# Swapping side chains on a minibinder against a DUF7673 protein

The target is a DUF7673 domain-containing protein from Hyphomicrobiales.

Target sequence: MEDRVRFALEKLLNVAHEDTGQGLRVANFLLAWWNAEVHGGFDLTDLSNVDPHIGEDMATIFTFLAREDDVVYPYDYRSEIEQIIGRWRPQAESA

Starting binder sequence: SPRIRRLRLTRAELERLLAAVRQNPRLSPEKREGFEVSVENALAVAAKRPPEEEVAIPGSPENFAILKAVFEAA

Predicted complex (target, then binder):
């Protein structure tokens, strides 16, 4: 994972820990990447409900994923992802 | 277009694969960690489905071949 993508991801991870509506929308984005079938997808209209630089960081991740020839996950950030799950998915709620 | 391969396994097969990934001495630490996440994500999906229903692990042709070989050796 190149530095530009890693920096964008680290910023999104920090935002996802905030107890705010924006924090929830960023968490939804990251968890859709991690395991959408378990944690739900990301509503694209929420791009208009985050600050512009947060939306730009999401676009950086999206472009990276679109260009990869492999399925990649943010493995180095597994513990941060698990904390986000605990914060925003308290109980494995079914759809 | 992406050349993603899908290894389709039942819950029981995924459980055997996870154990095999953790214990296979030929996997690099990086491959073991990545495969553990992929198999654990598939098991989380399988927990929401009937036990006999197959769940897919997506990956590149290289990763598919490695993971399939780990499963067949188990």

Every structure and effect on binding here is a prediction model's estimate, and none has been measured.

## 1. N41H

Swapping Asn41, in the binder's second helix, for histidine makes predicted binding weaker. The asparagine hydrogen-bonds to the backbone of target Trp34 and lies against target Asn35, with which it also shares a backbone hydrogen bond. With histidine, the binder cannot be placed reliably on the target, so there are no new contacts to interpret. The starting design stays.

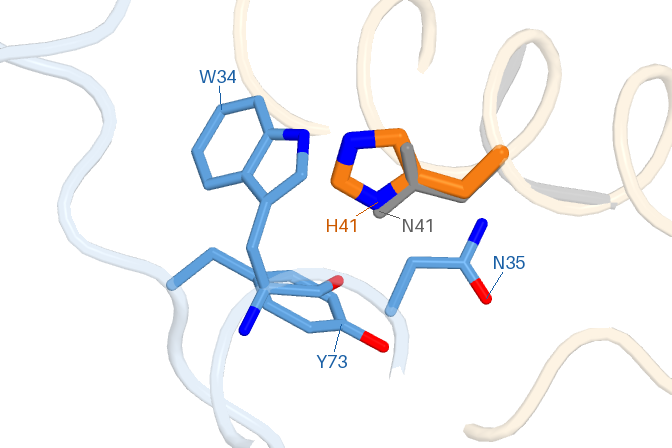
N41H laid onto the earlier design's pose, with the old side chain gray, the new one orange, and target Trp34, Asn35 and Tyr73 blue. Only one of the repeated predictions is pictured each time, with dashes for its possible hydrogen bonds; the discussion ignores those that don't recur across predictions.

## 2. V45S

Predicted binding is weaker with serine in place of binder Val45. One turn along the helix from position 41, the valine rests against target Glu37. Serine is smaller and polar, and the variant has no dependable binding position. The valine's nonpolar surface may help seat the helix, and it is kept.

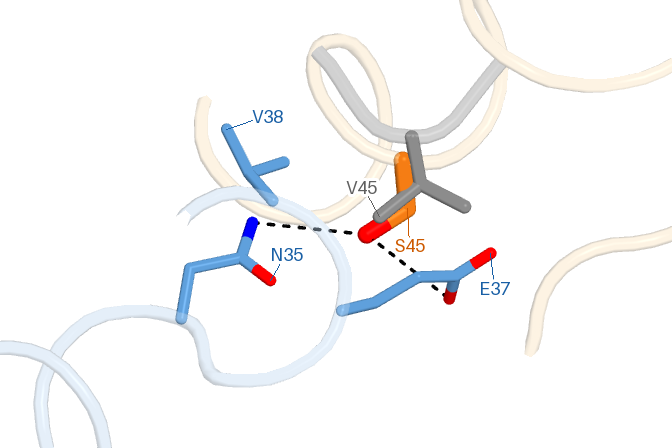
V45S beside target Asn35, Glu37 and Val38.

## 3. N41Q

Glutamine at binder position 41 gives weaker predicted binding. It keeps asparagine's amide but carries it one carbon farther out, which might spoil the hydrogen bond to the backbone of target Trp34. The modelled complex is too uncertain to confirm this, and the swap is dropped.

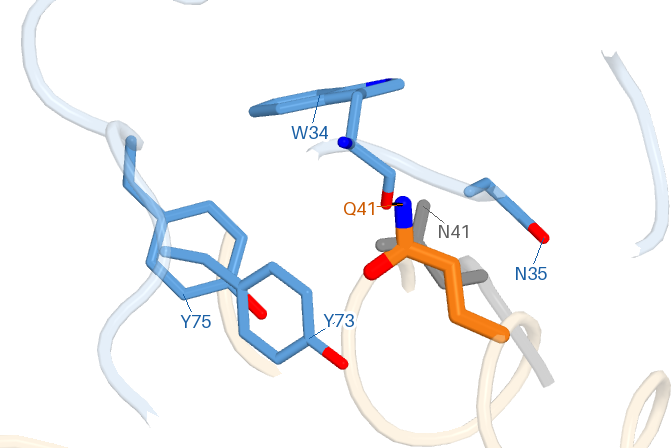
N41Q with target Trp34, Asn35, Tyr73 and Tyr75.

## 4. S38E

When binder Ser38 becomes glutamate, predicted binding is weaker. The serine, also in the second helix, only grazes target Tyr73, and the variant finds no convincing fit. A longer, charged side chain may be hard to accommodate beside that aromatic ring. Ser38 remains.

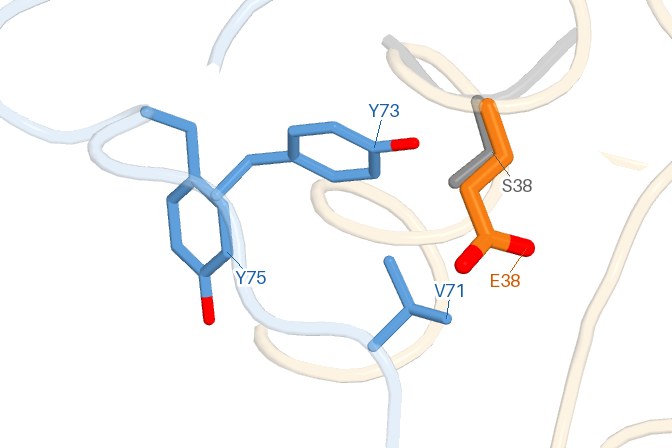
S38E near target Val71, Tyr73 and Tyr75.

## 5. V37F

Replacing binder Val37 with phenylalanine leaves predicted binding about the same. From the second helix, the valine nestles against an aromatic patch formed by target Trp34, Tyr73 and Tyr75. Phenylalanine meets the same residues, and its extra bulk brings no evident benefit, so valine is retained.

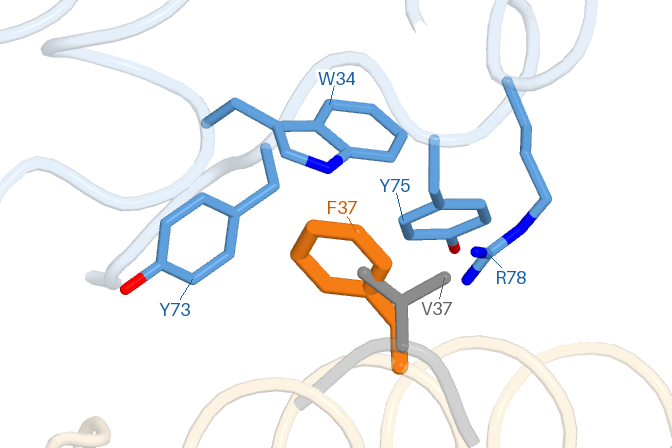
V37F with target Trp34, Tyr73, Tyr75 and Arg78.

## 6. N41D

Aspartate at binder position 41 makes little difference to predicted binding. The binder, however, sits differently on the target. Where asparagine meets target Trp34 and Asn35, aspartate forms a salt bridge with target Lys11, touches His53 and lies near the like charge of Asp57. A similar outcome can thus conceal a different interface, and this one says little about how aspartate suits the original site. The swap is not adopted.

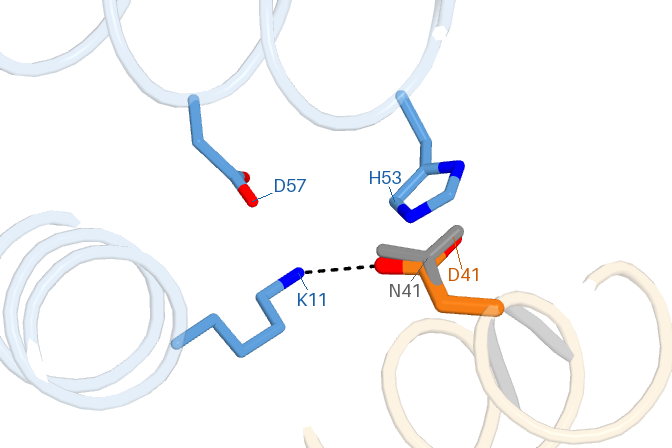
N41D with the old binder laid onto the new pose, showing target Lys11, His53 and Asp57.

## 7. R49Q

Predicted binding is essentially unchanged when binder Arg49 becomes glutamine. The arginine reaches from a loop to form a salt bridge with target Glu37, while glutamine makes no lasting contact. The bridge seems to contribute little, as is common for charge pairs that compete with water. The starting design is still the best design so far.

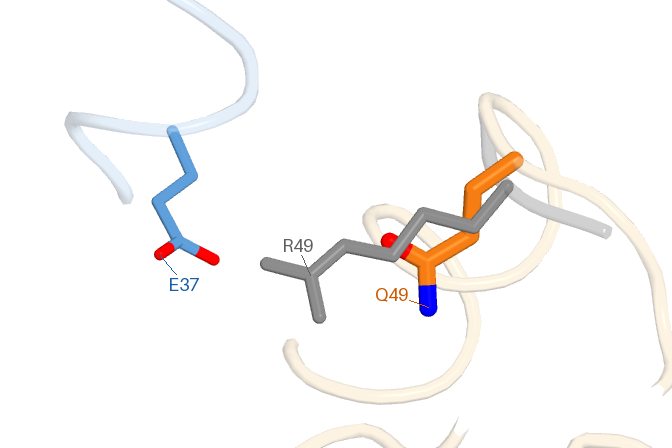
R49Q and target Glu37.

## 8. E40Q

Changing binder Glu40 to glutamine results in weaker predicted binding. This second-helix glutamate forms a salt bridge with target Arg78. Glutamine has nearly the same shape without the charge, and the binder's placement becomes uncertain. This charge pair appears to matter more than the one at binder position 49, and Glu40 stays.

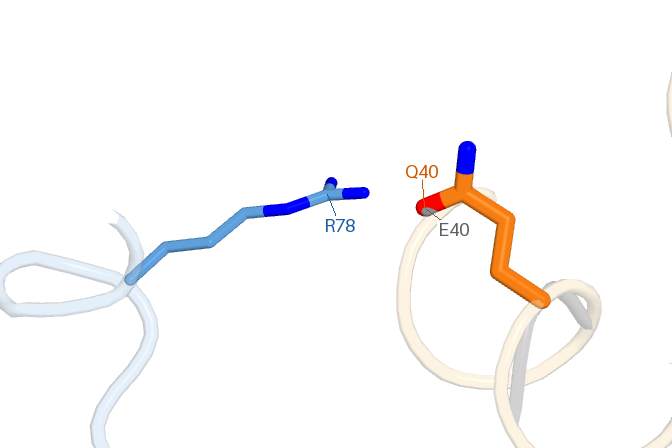
E40Q laid onto the earlier design's pose, beside target Arg78.

## 9. K48L

With leucine replacing binder Lys48, predicted binding is stronger. At the end of the second helix, lysine only brushes target Val38, whereas leucine settles against it. A branched hydrocarbon is a natural partner for valine, and the gain probably comes from burying their nonpolar surfaces together. This variant becomes the best design so far.

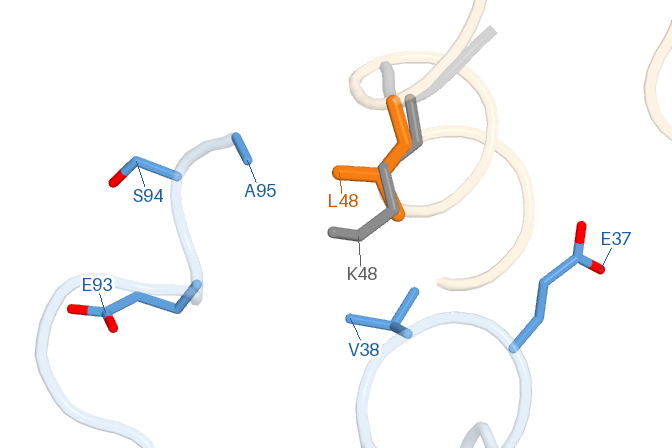
K48L with target Glu37, Val38, Glu93, Ser94 and Ala95.

## 10. L48R

Exchanging the binder's new Leu48 for arginine makes predicted binding weaker. Both side chains lie against target Val38, so contact alone does not explain the difference. Together with the lysine result, it suggests that this spot prefers a compact nonpolar group to a long, positively charged one. Leu48 is carried forward.

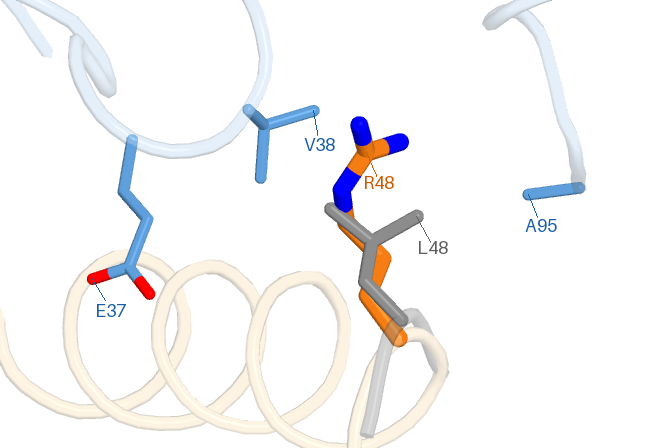
L48R near target Glu37, Val38 and Ala95.

## 11. G34K

Lysine in place of binder Gly34 makes predicted binding much stronger. Glycine has no side chain and scarcely reaches target Tyr75, while lysine extends from the second helix to lie against it. Its hydrocarbon stem can cover aromatic surface, and lysine also favors a helix more than glycine does, so both effects may contribute. The gain comes despite the loss of a hydrogen bond between binder Ser60 and target Asp70. The best design so far is now G34K+K48L.

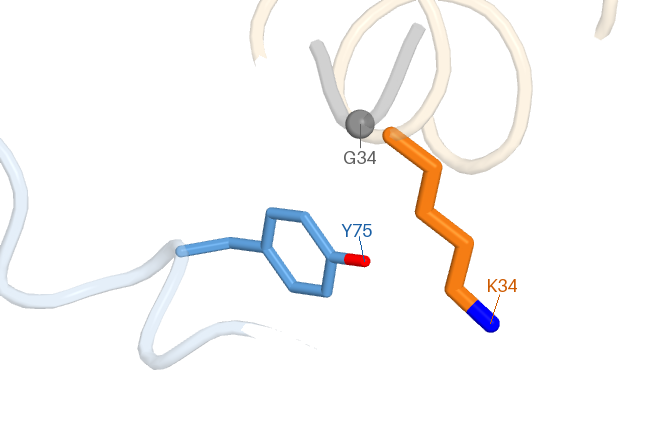
G34K beside target Tyr75.

## 12. V37F

On the G34K+K48L design, phenylalanine at binder position 37 gives much weaker predicted binding. Valine here touches target Arg78 as well as Trp34, Tyr73 and Tyr75, and with phenylalanine no trustworthy arrangement emerges.

The same swap is neutral in the starting design. Perhaps, with binder Lys34 now against target Tyr75, there is less room for a large ring. A tolerated swap need not stay tolerated once its neighbors change. Val37 is kept.

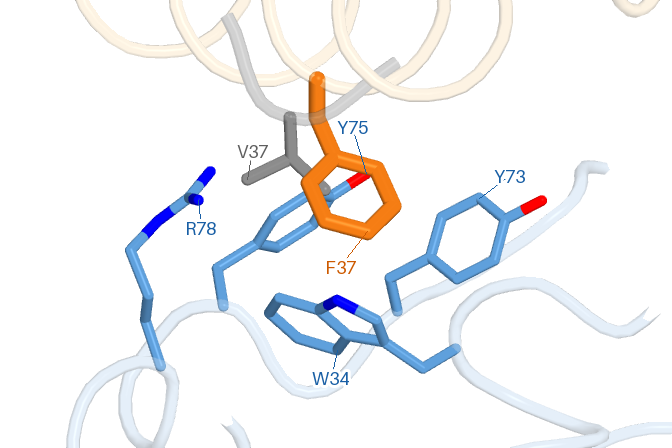
V37F among target Trp34, Tyr73, Tyr75 and Arg78.

## 13. P58D

Predicted binding is weaker when binder Pro58 gives way to aspartate. The proline, in the second strand, leans on target Val71, and aspartate keeps only a glancing contact. A carboxylate is probably a poor substitute for proline's nonpolar ring next to a valine. The proline stays.

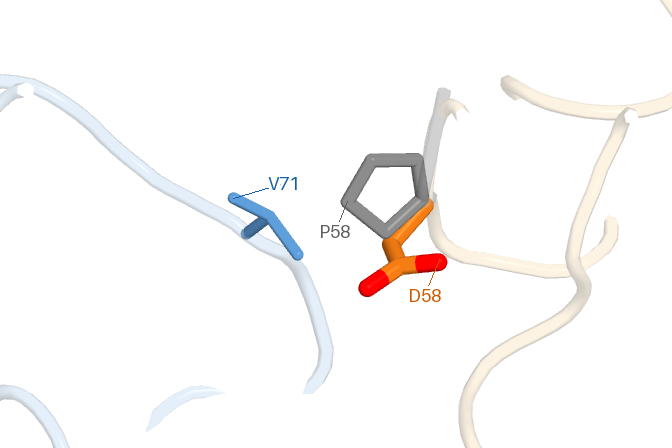
P58D next to target Val71.

## 14. E33D

Shortening binder Glu33 to aspartate leaves predicted binding much weaker. The glutamate, in the second helix, lies along target Tyr75, although this puts it near the negative charge of target Asp76. Aspartate makes no consistent contact with the target. Elsewhere, binder Asn41 stops resting against target Asn35, and binder Asn63 loses its hydrogen bond to target Asp70. Since the charge is unchanged, reach seems to be what matters. Glu33 is retained.

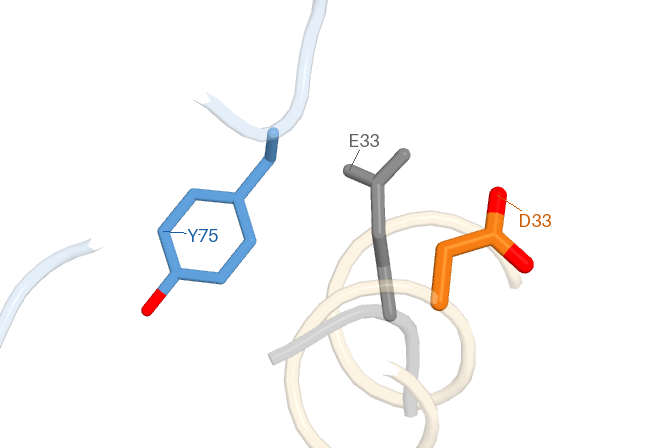
E33D with target Tyr75.

## 15. G59H

Histidine at binder Gly59 brings much weaker predicted binding. This second-strand glycine skims target Asp70 and Val71, and histidine keeps just a faint contact with Asp70. Farther away, binder Glu33 parts from target Tyr75 and Asp76, and binder Asn41 no longer fits snugly against target Asn35. These distant losses suggest that adding a bulky side chain shifts how the binder sits. Gly59 remains.

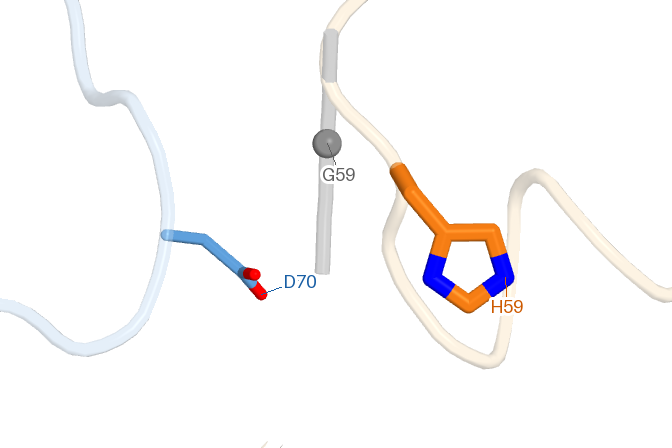
G59H near target Asp70.

## 16. K34Q

Turning binder Lys34 into glutamine makes predicted binding weaker. Glutamine still lies against target Tyr75, and the hydrogen bond from binder Ser60 to target Asp70 returns, so the contacts do not account for the decline. Lysine's positive charge or greater length may be useful near the target's acidic residues. Lys34 is kept.

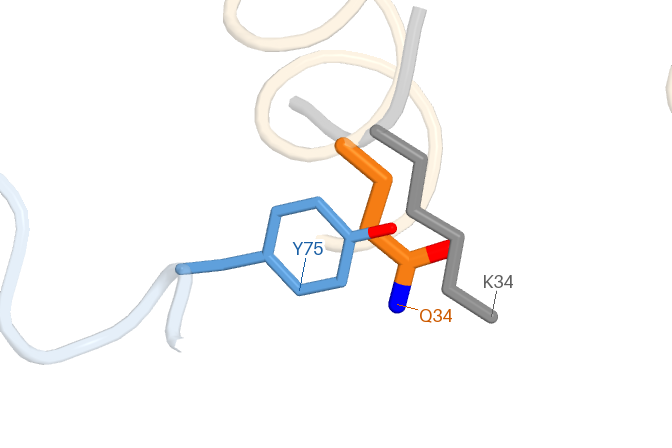
K34Q alongside target Tyr75.

## 17. E33A

With alanine at binder position 33, predicted binding is much weaker. The swap removes glutamate's negative charge from the vicinity of target Asp76, but it also gives up the contact with target Tyr75. Binder Ser60 regains its hydrogen bond to target Asp70 without making up the loss. Alanine and aspartate both fall short of the tyrosine, which suggests that reaching it outweighs any repulsion. Glu33 stays.

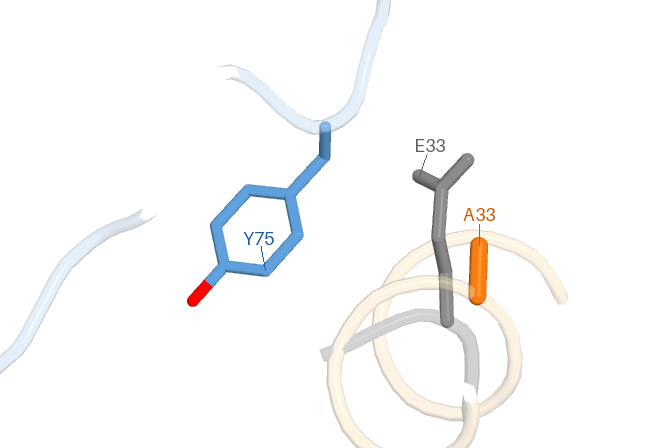
E33A and target Tyr75.

## 18. E40L

Leucine in place of binder Glu40 yields weaker predicted binding. The salt bridge with target Arg78 is reduced to a light touch, and binder Glu33 loses its place by target Tyr75 and Asp76. Neither a neutral amide nor a hydrocarbon stands in for glutamate, pointing to its charge as the useful feature. G34K+K48L remains the best design so far.

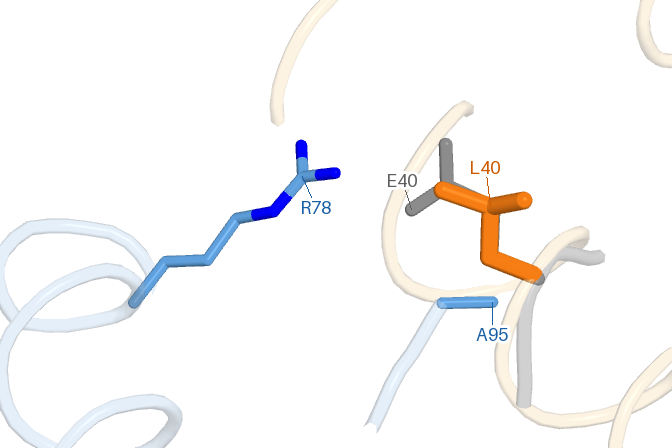
E40L with target Arg78 and Ala95.

## 19. N41H

Swapping binder Asn41 for histidine in the G34K+K48L design makes predicted binding stronger. Histidine preserves the hydrogen bond to the backbone of target Trp34 and the backbone hydrogen bond with target Asn35. It gives up asparagine's additional hydrogen bond to Trp34, but now fits against target Trp34 and Tyr73 as well as Asn35. A ring that can also hydrogen-bond plausibly suits this mix of polar and aromatic partners.

In the starting design, this swap gives weaker predicted binding. One possible reading is that binder Lys34 and Leu48 steady the helix on either side, allowing the histidine to settle, though no variant shows whether one or both are needed. His41 is carried forward.

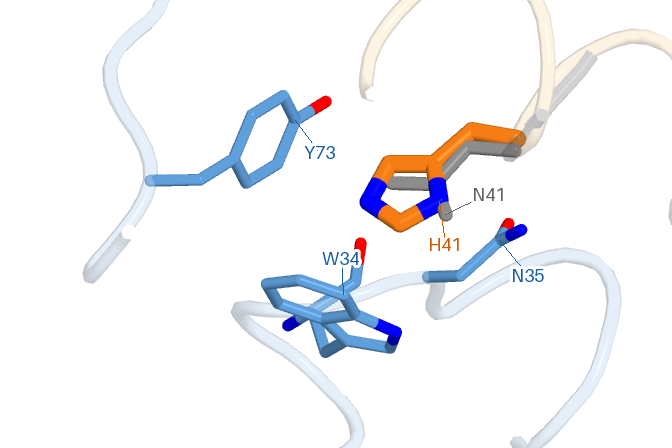
N41H beside target Trp34, Asn35 and Tyr73.

## The resulting design

The best design overall is G34K+N41H+K48L. Its predicted binding is much stronger than that of the starting design, and its interface is modelled with confidence.

Final binder sequence: SPRIRRLRLTRAELERLLAAVRQNPRLSPEKREKFEVSVEHALAVAALRPPEEEVAIPGSPENFAILKAVFEAA

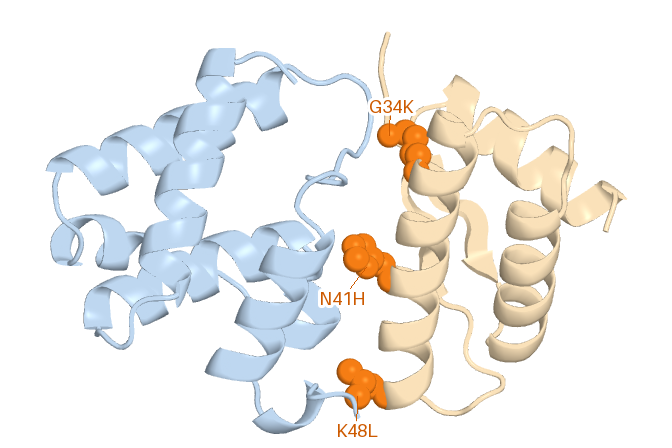
The whole final complex, with the target pale blue, the binder pale orange and the side chains of G34K+N41H+K48L as orange spheres.

## What this target wants from a binder

The predictions favor a helix laid across target Trp34, Tyr73 and Tyr75. At its center, binder position 37 suits a compact nonpolar side chain such as valine. Position 41 suits one that hydrogen-bonds to the backbone of target Trp34, with histidine preferred once binder Lys34 and Leu48 are present.

Long side chains are favored at binder positions 33 and 34, where glutamate and lysine both reach target Tyr75. In the final model, Lys34 also forms a salt bridge with target Asp70 and hydrogen-bonds to target Tyr75 and the backbone of Val71. Farther along, the binder does best with a negative charge at position 40 facing target Arg78, and with nonpolar residues at 45 and 48 against target Glu37 and Val38.

Outside this helix, binder Pro58 covers target Val71, while binder Ile4, Ser60 and Asn63 meet target Asp70, although no swap tests those three. The salt bridge from binder Arg49 appears dispensable, at least in the starting design.

On the binder, the predictions argue against shortening position 33, neutralizing 34 or 40, putting serine at 45, placing an acid at 38 or 58, or having a positive charge at 48. They also disfavor bulk at 59 and, with Lys34 and Leu48 in place, a large ring at 37.